# Mutating a minibinder against a centromere protein J C-terminal domain

The target was the centromere protein J C-terminal domain-containing protein from Prymnesiophyceae, possibly a single domain of it.

Target sequence: MSRDHGCAVLSANPYFEPLPVEEGRPVLYATGTRKDVLPSGLQTVFFCNGDVKQTATSRRVVYYHAEADTTHVSEPDGTQLYHFPNGQVERHFADGLKEIVFADGSLKVMLPSGEVHEQVGAAGPLGV

Starting binder sequence: MSPKEIAEDLDLLLEVYLDSGNLKSTKKIFKDIIKLSPKKYQEAIKKFEKKFFSAVKTGKGGGSRRSQYKYMKKELEKLAKELEKLAQ

Backbone model:
Amino acid sequence: MSRDHGCAVLSANPYFEPLPVEEGRPVLYATGTRKDVLPSGLQTVFFCNGDVKQTATSRRVVYYHAEADTTHVSEPDGTQLYHFPNGQVERHFADGLKEIVFADGSLKVMLPSGEVHEQVGAAGPLGV
Amino acid sequence: MSPKEIAEDLDLLLEVYLDSGNLKSTKKIFKDIIKLSPKKYQEAIKKFEKKFFSAVKTGKGGGSRRSQYKYMKKELEKLAKELEKLAQ
Repeated sequence: MSRDHGCAVLSANPYFEPLPVEEGRPVLYATGTRKDVLPSGLQTVFFCNGDVKQTATSRRVVYYHAEADTTHVSEPDGTQLYHFPNGQVERHFADGLKEIVFADGSLKVMLPSGEVHEQVGAAGPLGV
Repeated sequence: MSPKEIAEDLDLLLEVYLDSGNLKSTKKIFKDIIKLSPKKYQEAIKKFEKKFFSAVKTGKGGGSRRSQYKYMKKELEKLAKELEKLAQ
């Protein structure tokens, strides 16, 4: 049941690569953690607490925190993306640039220099 | 859980910390590993957990998660040997 719960999280979250229905023999740990390794090298860990971590051979990592309902994506170029339950999406680039798209569509950009630029999105406060 | 299985589960936990930085999730998984481990190993694992959170709070091994991860990987190697001794 907890294995099937993790599969449902994986299929419902667009940041994750889907797993084939026929997966072969996953590694089961005593904690209830399950690790699936595909022939392609894609690794998916279903933690016993409901968290899911997927690691591609490209070194892209997707981590879903079940308690916070938050997804973290680590791209091979160093970009970090955070998708929060309220719809806010943050991107932290390797060069230090940060972009925050708020739930209302507003944008905040923090330059590597520390300068901050704020921009109201089309659907943000102006769309009220 | 065998010493090898414990060490492998803890290794997976350290990678989650490195990639996510989520200390609340890490703390919950530590609790689960300890609870499911044979009692003879639990104190050694608890000491390792305390070292981990202390290192995170104090920045031991450097100011980055990668530096702290490397520090804790060395501590995990020591724990793995200690667990093997306890299993004998």

All structures and all effects of mutations described here were computed, and none was measured.

## Step 1: glutamate at 4 and valine at 26

The binder received glutamate in place of Lys4, in its first helix, and valine in place of Thr26, in its second. Neither original residue had a steady contact with the target. Predicted binding went up by a large margin, and this variant became the baseline, the best design so far and the one on which further mutations were made.

The new side chains made no steady contact either, so the interface did not explain the gain. A change in overall charge or in the packing of the helices may have contributed, but the two mutations could not be judged separately.

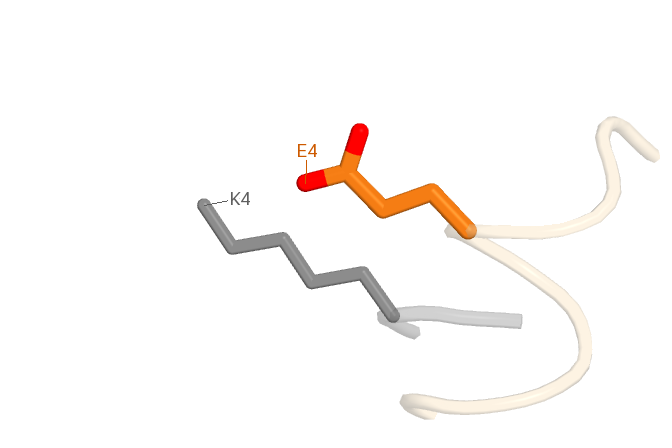
Glutamate in place of binder Lys4, with the old side chain gray and the new one orange; target residues, blue in these close-ups, are too distant to appear. The close-ups each come from a single predicted structure, whose polar contacts are dashed; the description keeps to bonds found in a majority of the models.

## Step 2: glutamate at 9

Glutamate went in place of Asp9, a first-helix residue that lay against the target's Thr31 and hydrogen-bonded to it and to the backbone of Ala30. Against the baseline, the variant won decisively on predicted affinity and was carried forward.

Glu9 kept those interactions, added a hydrogen bond to the Thr31 backbone and leaned on the target's Tyr29. Binder Leu36 also took over from Ile33 in touching Thr31. The extra methylene probably let the carboxylate reach farther into this target loop, where backbone NH groups can donate hydrogen bonds to it.

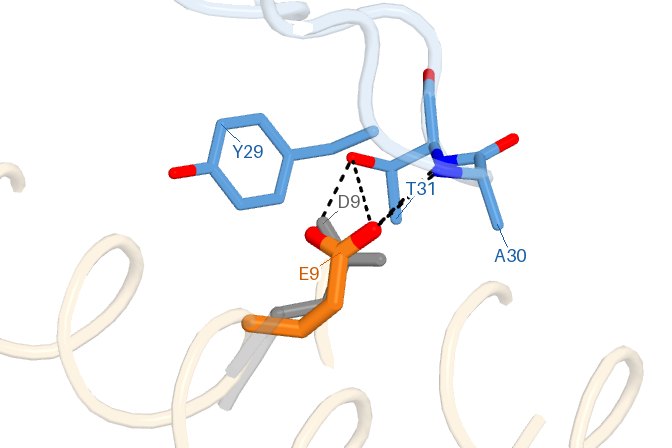
Glutamate in place of binder Asp9, beside target Tyr29, Ala30 and Thr31.

## Step 3: lysine at 20

Lysine was put in place of Ser20, which rested on the target's Tyr63 from the binder's first helix. Computed binding was far lower, and the baseline stood.

The complex could no longer be modelled with confidence, so no new contacts could be assigned. A long, positively charged side chain may have been hard to accommodate where a small one had sat.

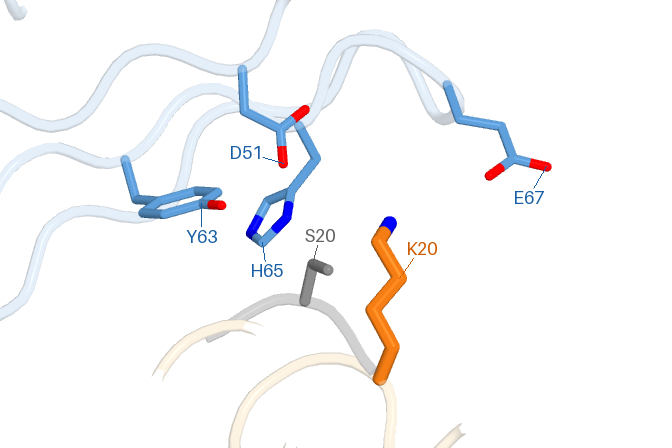
Lysine in place of binder Ser20, with target Asp51, Tyr63, His65 and Glu67.

## Step 4: tyrosine at 12

Tyrosine was introduced in place of Leu12, a first-helix residue nestled against Tyr29 and Thr33 on the target's strands. The predicted outlook for binding was strongly negative, and leucine was retained.

The binder adopted a different pose, in which Tyr12 met the target's Phe47, Asn49 and Tyr63 and hydrogen-bonded to Asn49. The rigid ring probably did not fit the space that leucine had filled.

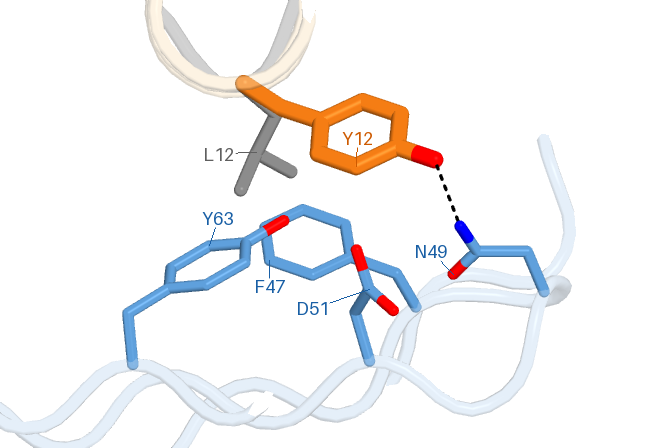
Tyrosine in place of binder Leu12 in superimposed models, with target Phe47, Asn49, Asp51 and Tyr63.

## Step 5: aspartate at 8 and asparagine at 15

The first helix took aspartate in place of Glu8 and asparagine in place of Glu15. Glu8 had touched the target's Tyr29, while Glu15 had lain on Phe47 and formed a salt bridge with Lys53. Predicted binding went down, and the pair was dropped.

Asp8 only grazed Tyr29, and Asn15 had no steady partner. Both side chains were shorter and one had lost its charge, so either lost reach or the missing salt bridge could have been responsible.

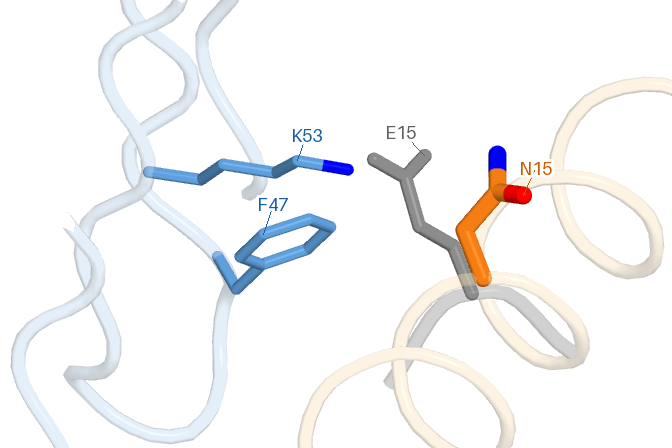
Asparagine in place of binder Glu15, near target Phe47 and Lys53.

## Step 6: valine at 36

Valine went in place of Leu36, which covered the target's Ala30 and Thr31 from the second helix. The variant lost heavily to the baseline on predicted affinity.

Val36 reached only Ala30. Binder Glu8 gained a hydrogen bond to target Tyr29 and Leu12 gained contact with Val45, but Met1 left target Ala30, Leu12 left Thr33 and Glu15 left Phe47. The shorter side chain, which also suits a helix less well, apparently unsettled packing far beyond its own position.

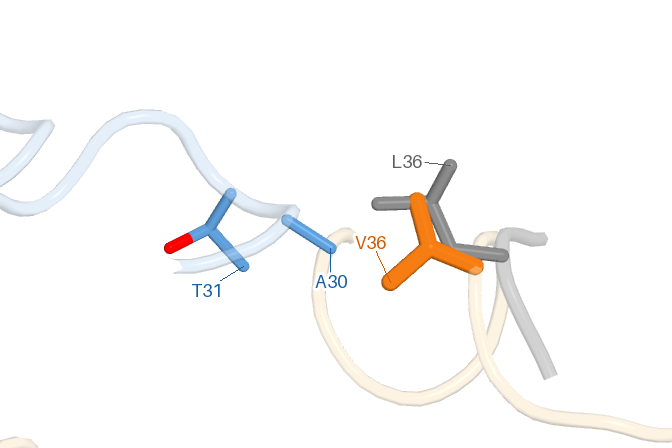
Valine in place of binder Leu36, beside target Ala30 and Thr31.

## Step 7: tryptophan at 15

Tryptophan was tried in place of Glu15, the binder residue that joined the target's Phe47 and Lys53. Modelled binding was much lower, and the mutation was discarded.

Trp15 lay against Lys53 but lost both the salt bridge and the Phe47 contact, and binder Ser20 came away from target Tyr63. Although an indole can pair favorably with lysine, here it seemed a poor substitute for a negative charge.

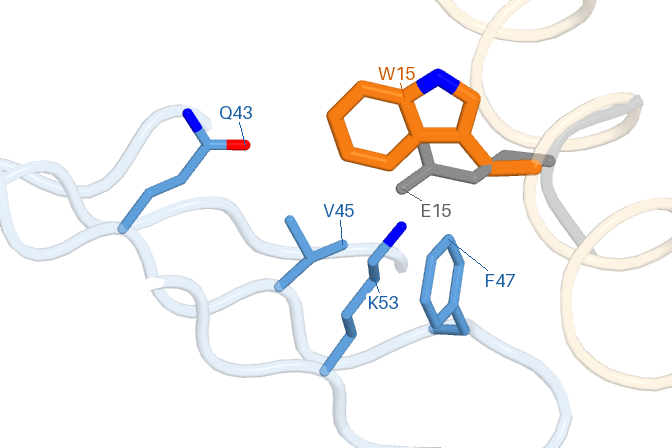
Tryptophan in place of binder Glu15, with target Gln43, Val45, Phe47 and Lys53.

## Step 8: glycine at 12 and proline at 24

This step combined glycine in place of Leu12, the partner of target Tyr29 and Thr33, with proline in place of Lys24, a second-helix residue that just brushed target Glu67. The binding forecast was sharply negative, leaving the baseline unchanged.

The binder docked differently, with Gly12 scarcely touching the target's Phe47 and Tyr63 and Pro24 making no steady contact. Glycine removed a hydrophobic anchor and both mutations could have disturbed their helices, but their shares were unresolved.

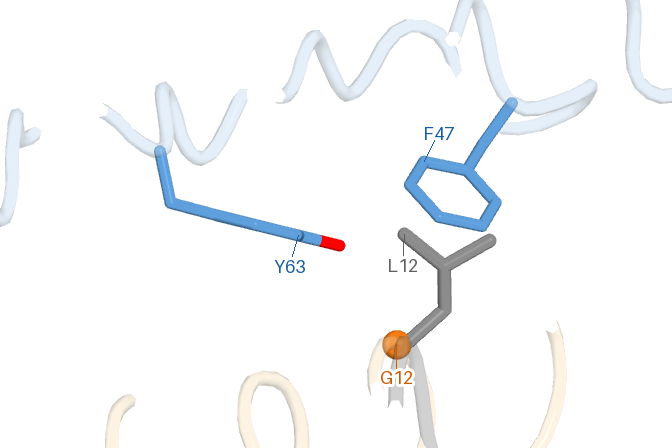
Glycine in place of binder Leu12 in superimposed models, with target Phe47 and Tyr63.

## Step 9: serine at 7

Serine was put in place of Ala7, a first-helix residue with no steady target contact. Predicted binding stayed about where it was, and the baseline kept alanine.

Ser7 likewise stayed clear of the target, which probably explained why an added hydroxyl mattered so little.

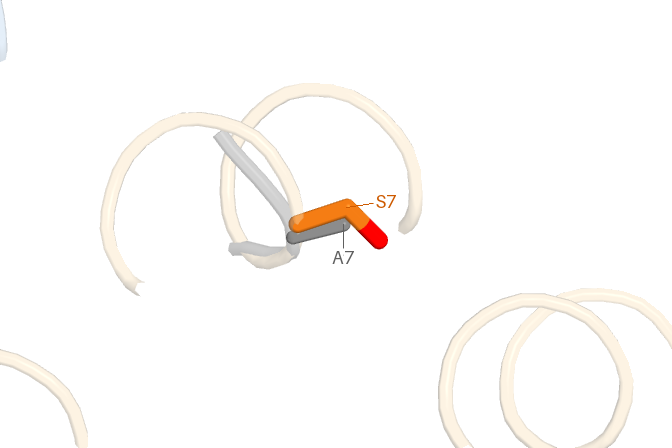
Serine in place of binder Ala7, with no target residue near enough to be drawn.

## Step 10: isoleucine at 12 and glutamine at 19

The mutations were isoleucine in place of Leu12 and glutamine in place of Asp19, both in the first helix. Leu12 had sat on target Tyr29 and Thr33, and Asp19 had touched Tyr63 and formed a salt bridge with Lys53. This variant trailed the baseline in predicted affinity and was set aside.

Ile12 kept leucine's partners and added target Lys35 and Phe47, whereas Gln19 held only Tyr63. The lost salt bridge was a plausible cause, although isoleucine's branching could also have hurt. Wider contact at position 12 did not ensure a better design.

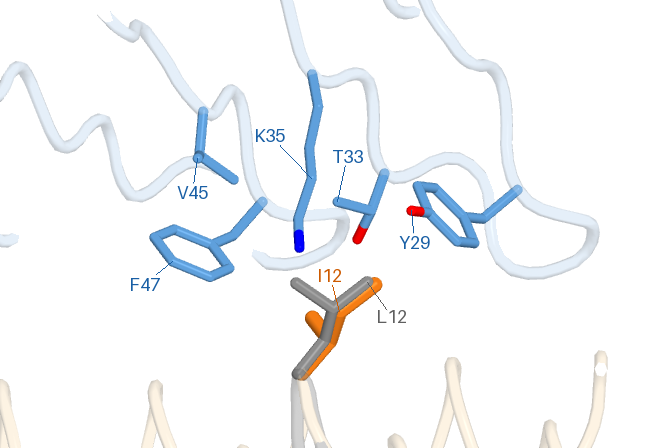
Isoleucine in place of binder Leu12, among target Tyr29, Thr33, Lys35, Val45 and Phe47.

## Step 11: threonine at 33

Threonine went in place of the binder's Ile33, in the second helix, which made only glancing contact with target Thr31. Expected binding was far lower, and isoleucine stayed.

No reliable arrangement of the complex emerged. So slight a contact could hardly explain this; isoleucine may instead have supported the binder's hydrophobic core, where a polar hydroxyl would be costly.

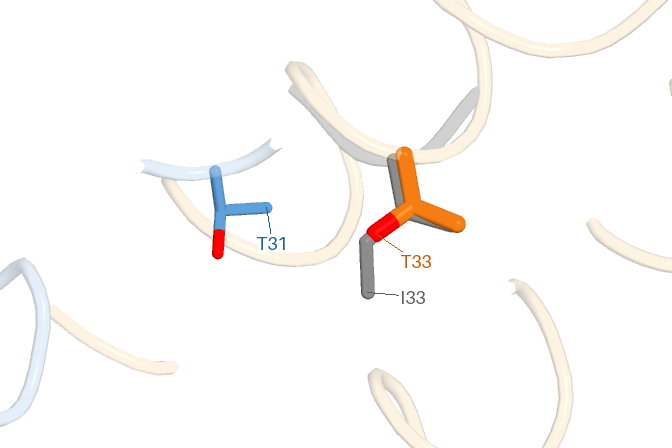
Threonine in place of binder Ile33 in superimposed models, near target Thr31.

## Step 12: glutamate at 19 and aspartate at 20

The binder received glutamate in place of Asp19 and aspartate in place of Ser20. Both old residues had touched target Tyr63, and Asp19 had also paired with Lys53. The predicted outlook for binding was positive, and this variant became the baseline.

Glu19 preserved the salt bridge, and both residues still met Tyr63. Asp20 additionally lay against target His65 and hydrogen-bonded to it. That interaction may have outweighed its proximity to the like-charged target Asp51 and the loss of a hydrogen bond from binder Ser25 to target Asn49, though neither mutation was tested alone.

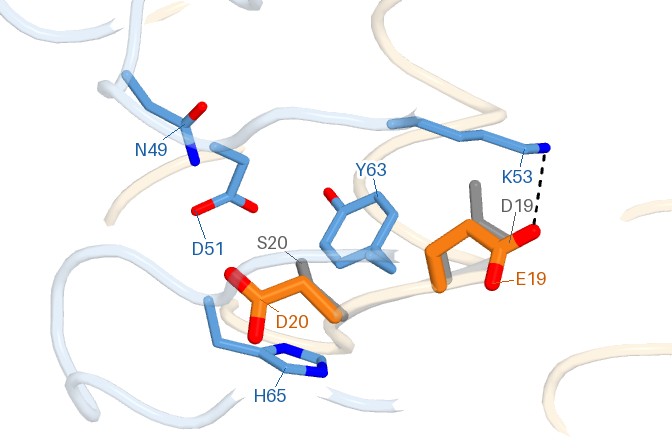
Glutamate in place of binder Asp19 and aspartate in place of Ser20, with target Asn49, Asp51, Lys53, Tyr63 and His65.

## Step 13: aspartate at 15 and arginine at 19

Aspartate went in place of Glu15 and arginine in place of Glu19. Both glutamates had formed salt bridges with target Lys53, with Glu15 also touching Phe47 and Glu19 touching Tyr63. Computed binding fell, and both glutamates were kept.

Asp15 retained its salt bridge but no longer reached Phe47. Arg19 stayed on Tyr63 while bringing a positive charge close to Lys53, and binder Asp20 lost hold of target His65. Repulsion and reduced packing probably both contributed.

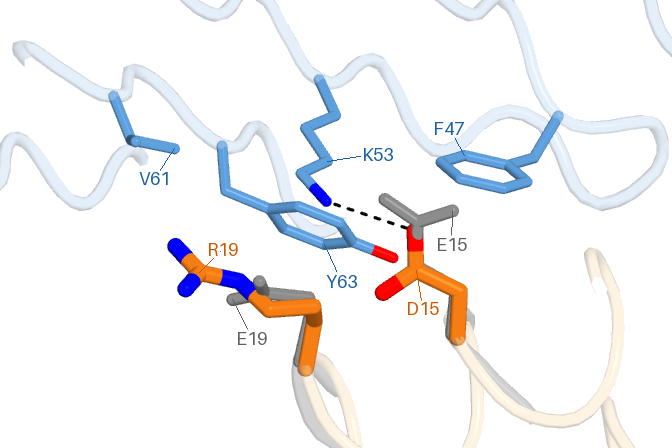
Aspartate in place of binder Glu15 and arginine in place of Glu19, with target Phe47, Lys53, Val61 and Tyr63.

## Step 14: asparagine at 16 and glutamine at 19

This step paired asparagine in place of Val16, which sat on target Phe47 from the first helix, with glutamine in place of Glu19, the partner of target Lys53 and Tyr63. The variant lost on predicted affinity and was not adopted.

Asn16 remained on Phe47 and hydrogen-bonded to target Asn49, Asp51 and Tyr63, while binder Ser25 regained its bond to Asn49. Gln19 touched Lys53 and Tyr63 without a salt bridge. Because polar groups give up bonds to water on burial, the new hydrogen bonds may not have repaid the loss of a nonpolar side chain and a charge pair.

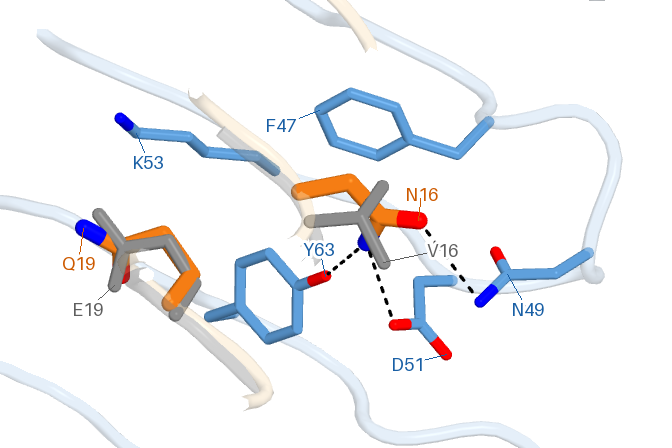
Asparagine in place of binder Val16 and glutamine in place of Glu19, with target Phe47, Asn49, Asp51, Lys53 and Tyr63.

## Step 15: tyrosine at 19 and aspartate at 25

Tyrosine was put in place of Glu19, again the partner of target Lys53 and Tyr63, and aspartate in place of Ser25, which touched target Asn49 from the second helix. Modelled binding held roughly steady, so the baseline remained.

Tyr19 lay against Lys53 and Tyr63, and Asp25 hydrogen-bonded to Asn49 but approached the like-charged target Glu67. Binder Asp20 lost its contacts with target His65. Gains and losses may have cancelled, suggesting that the salt bridge at position 19 was not indispensable.

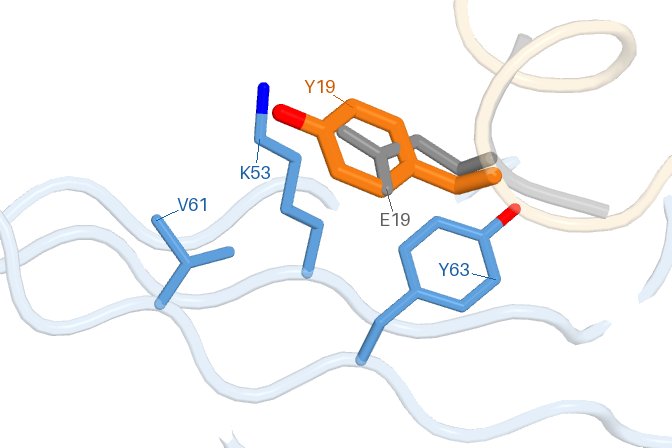
Tyrosine in place of binder Glu19, beside target Lys53, Val61 and Tyr63.

## Step 16: tyrosine at 15

Tyrosine went in place of Glu15, which lay on target Phe47 and formed a salt bridge with Lys53. The binding prediction was negative, and glutamate was retained.

Tyr15 touched Lys53 and Tyr63, but neither it nor Glu19 now formed a salt bridge with Lys53. Binder Leu12 left target Thr33 and Asp20 left Tyr63. New hydrogen bonds from Glu19 to target His72 and from Ser25 to Asn49 apparently did not compensate. As with tryptophan, a ring seemed unable to replace glutamate's combination of charge and fit.

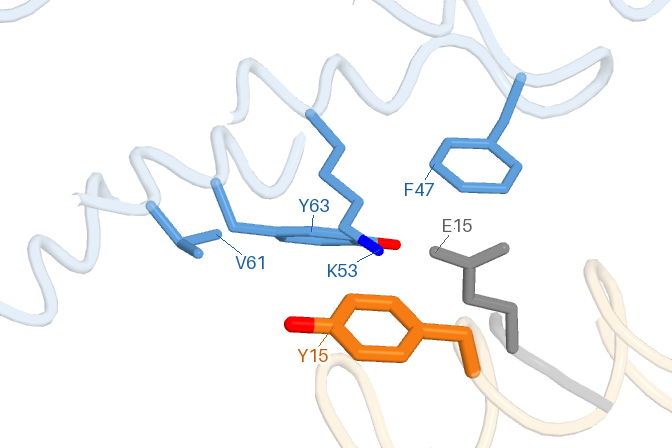
Tyrosine in place of binder Glu15, with target Phe47, Lys53, Val61 and Tyr63.

## Step 17: alanine at 9 and aspartate at 22

The binder took alanine in place of Glu9 and aspartate in place of Asn22, in the loop after its first helix. Glu9 had touched target Tyr29 and hydrogen-bonded to Ala30 and Thr31, and Asn22 had hydrogen-bonded to Glu67. Predicted binding dropped steeply, and the pair was rejected.

In an altered pose, Ala9 merely grazed target Cys48 and Asp22 grazed Lys53. Alanine could not reproduce glutamate's hydrogen bonds, and aspartate would be expected to repel Glu67, so either could have dislodged the binder.

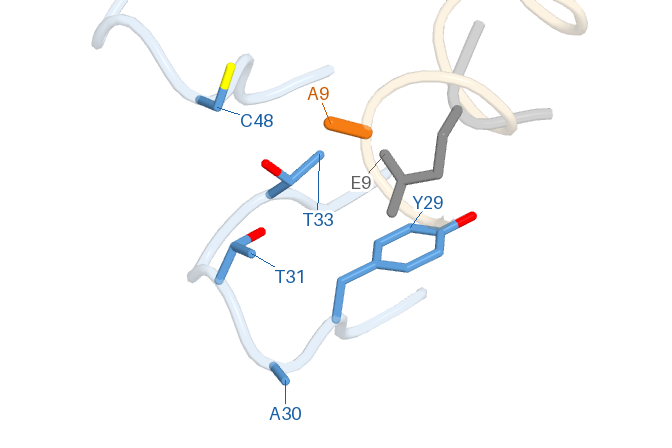
Alanine in place of binder Glu9, with target Tyr29, Ala30, Thr31, Thr33 and Cys48.

## The resulting design

The best design overall came from step 12 and differed from the start by Glu4, Glu9, Glu19, Asp20 and Val26. Its interface was modelled with confidence, and its predicted binding was far better than that of the starting binder.

Final binder sequence: MSPEEIAEELDLLLEVYLEDGNLKSVKKIFKDIIKLSPKKYQEAIKKFEKKFFSAVKTGKGGGSRRSQYKYMKKELEKLAKELEKLAQ

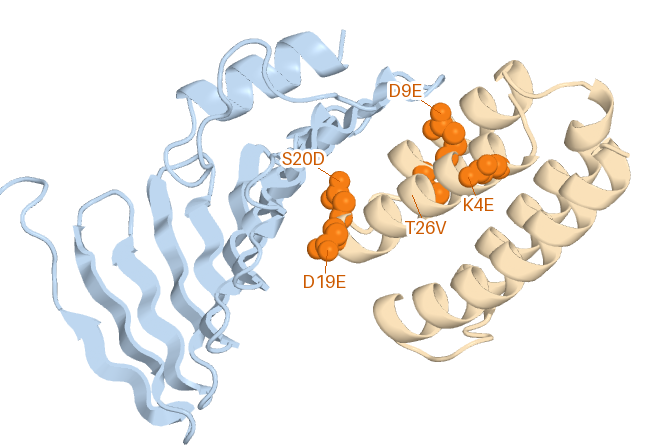
The whole final complex, with the target pale blue, the binder pale orange and side chains that differ from the start as orange spheres.

## What the target asked of a binder

The predictions favored a first helix with a nonpolar center flanked by acidic residues. Binder Glu9 gripped the target's Ala30–Thr31 loop and was clearly preferred to aspartate. Leu12 covered target Tyr29, Thr33 and Phe47, supported by Glu8 on Tyr29 and Val16 on Phe47. Glu15 and Glu19 shared target Lys53, and every variant that replaced Glu15 fared worse, while position 19 tolerated tyrosine when accompanied by Asp25. Asp20, introduced with Glu19, met target Tyr63 and His65, and the neutral Asn22 hydrogen-bonded to Glu67.

In the second helix, the models preferred full-sized hydrophobic residues at binder positions 33 and 36, with Leu36 covering target Ala30 and Thr31. Glu4 and Val26 were favored as a pair despite having no steady target contact.

The predictions argued against aromatic rings at binder positions 12 and 15, lysine at 20, threonine at 33 and valine at 36. Less directly, paired mutations warned against stripping the side chain at 9 or 12, placing a positive charge beside target Lys53, and trading nonpolar packing or a salt bridge for extra hydrogen bonds.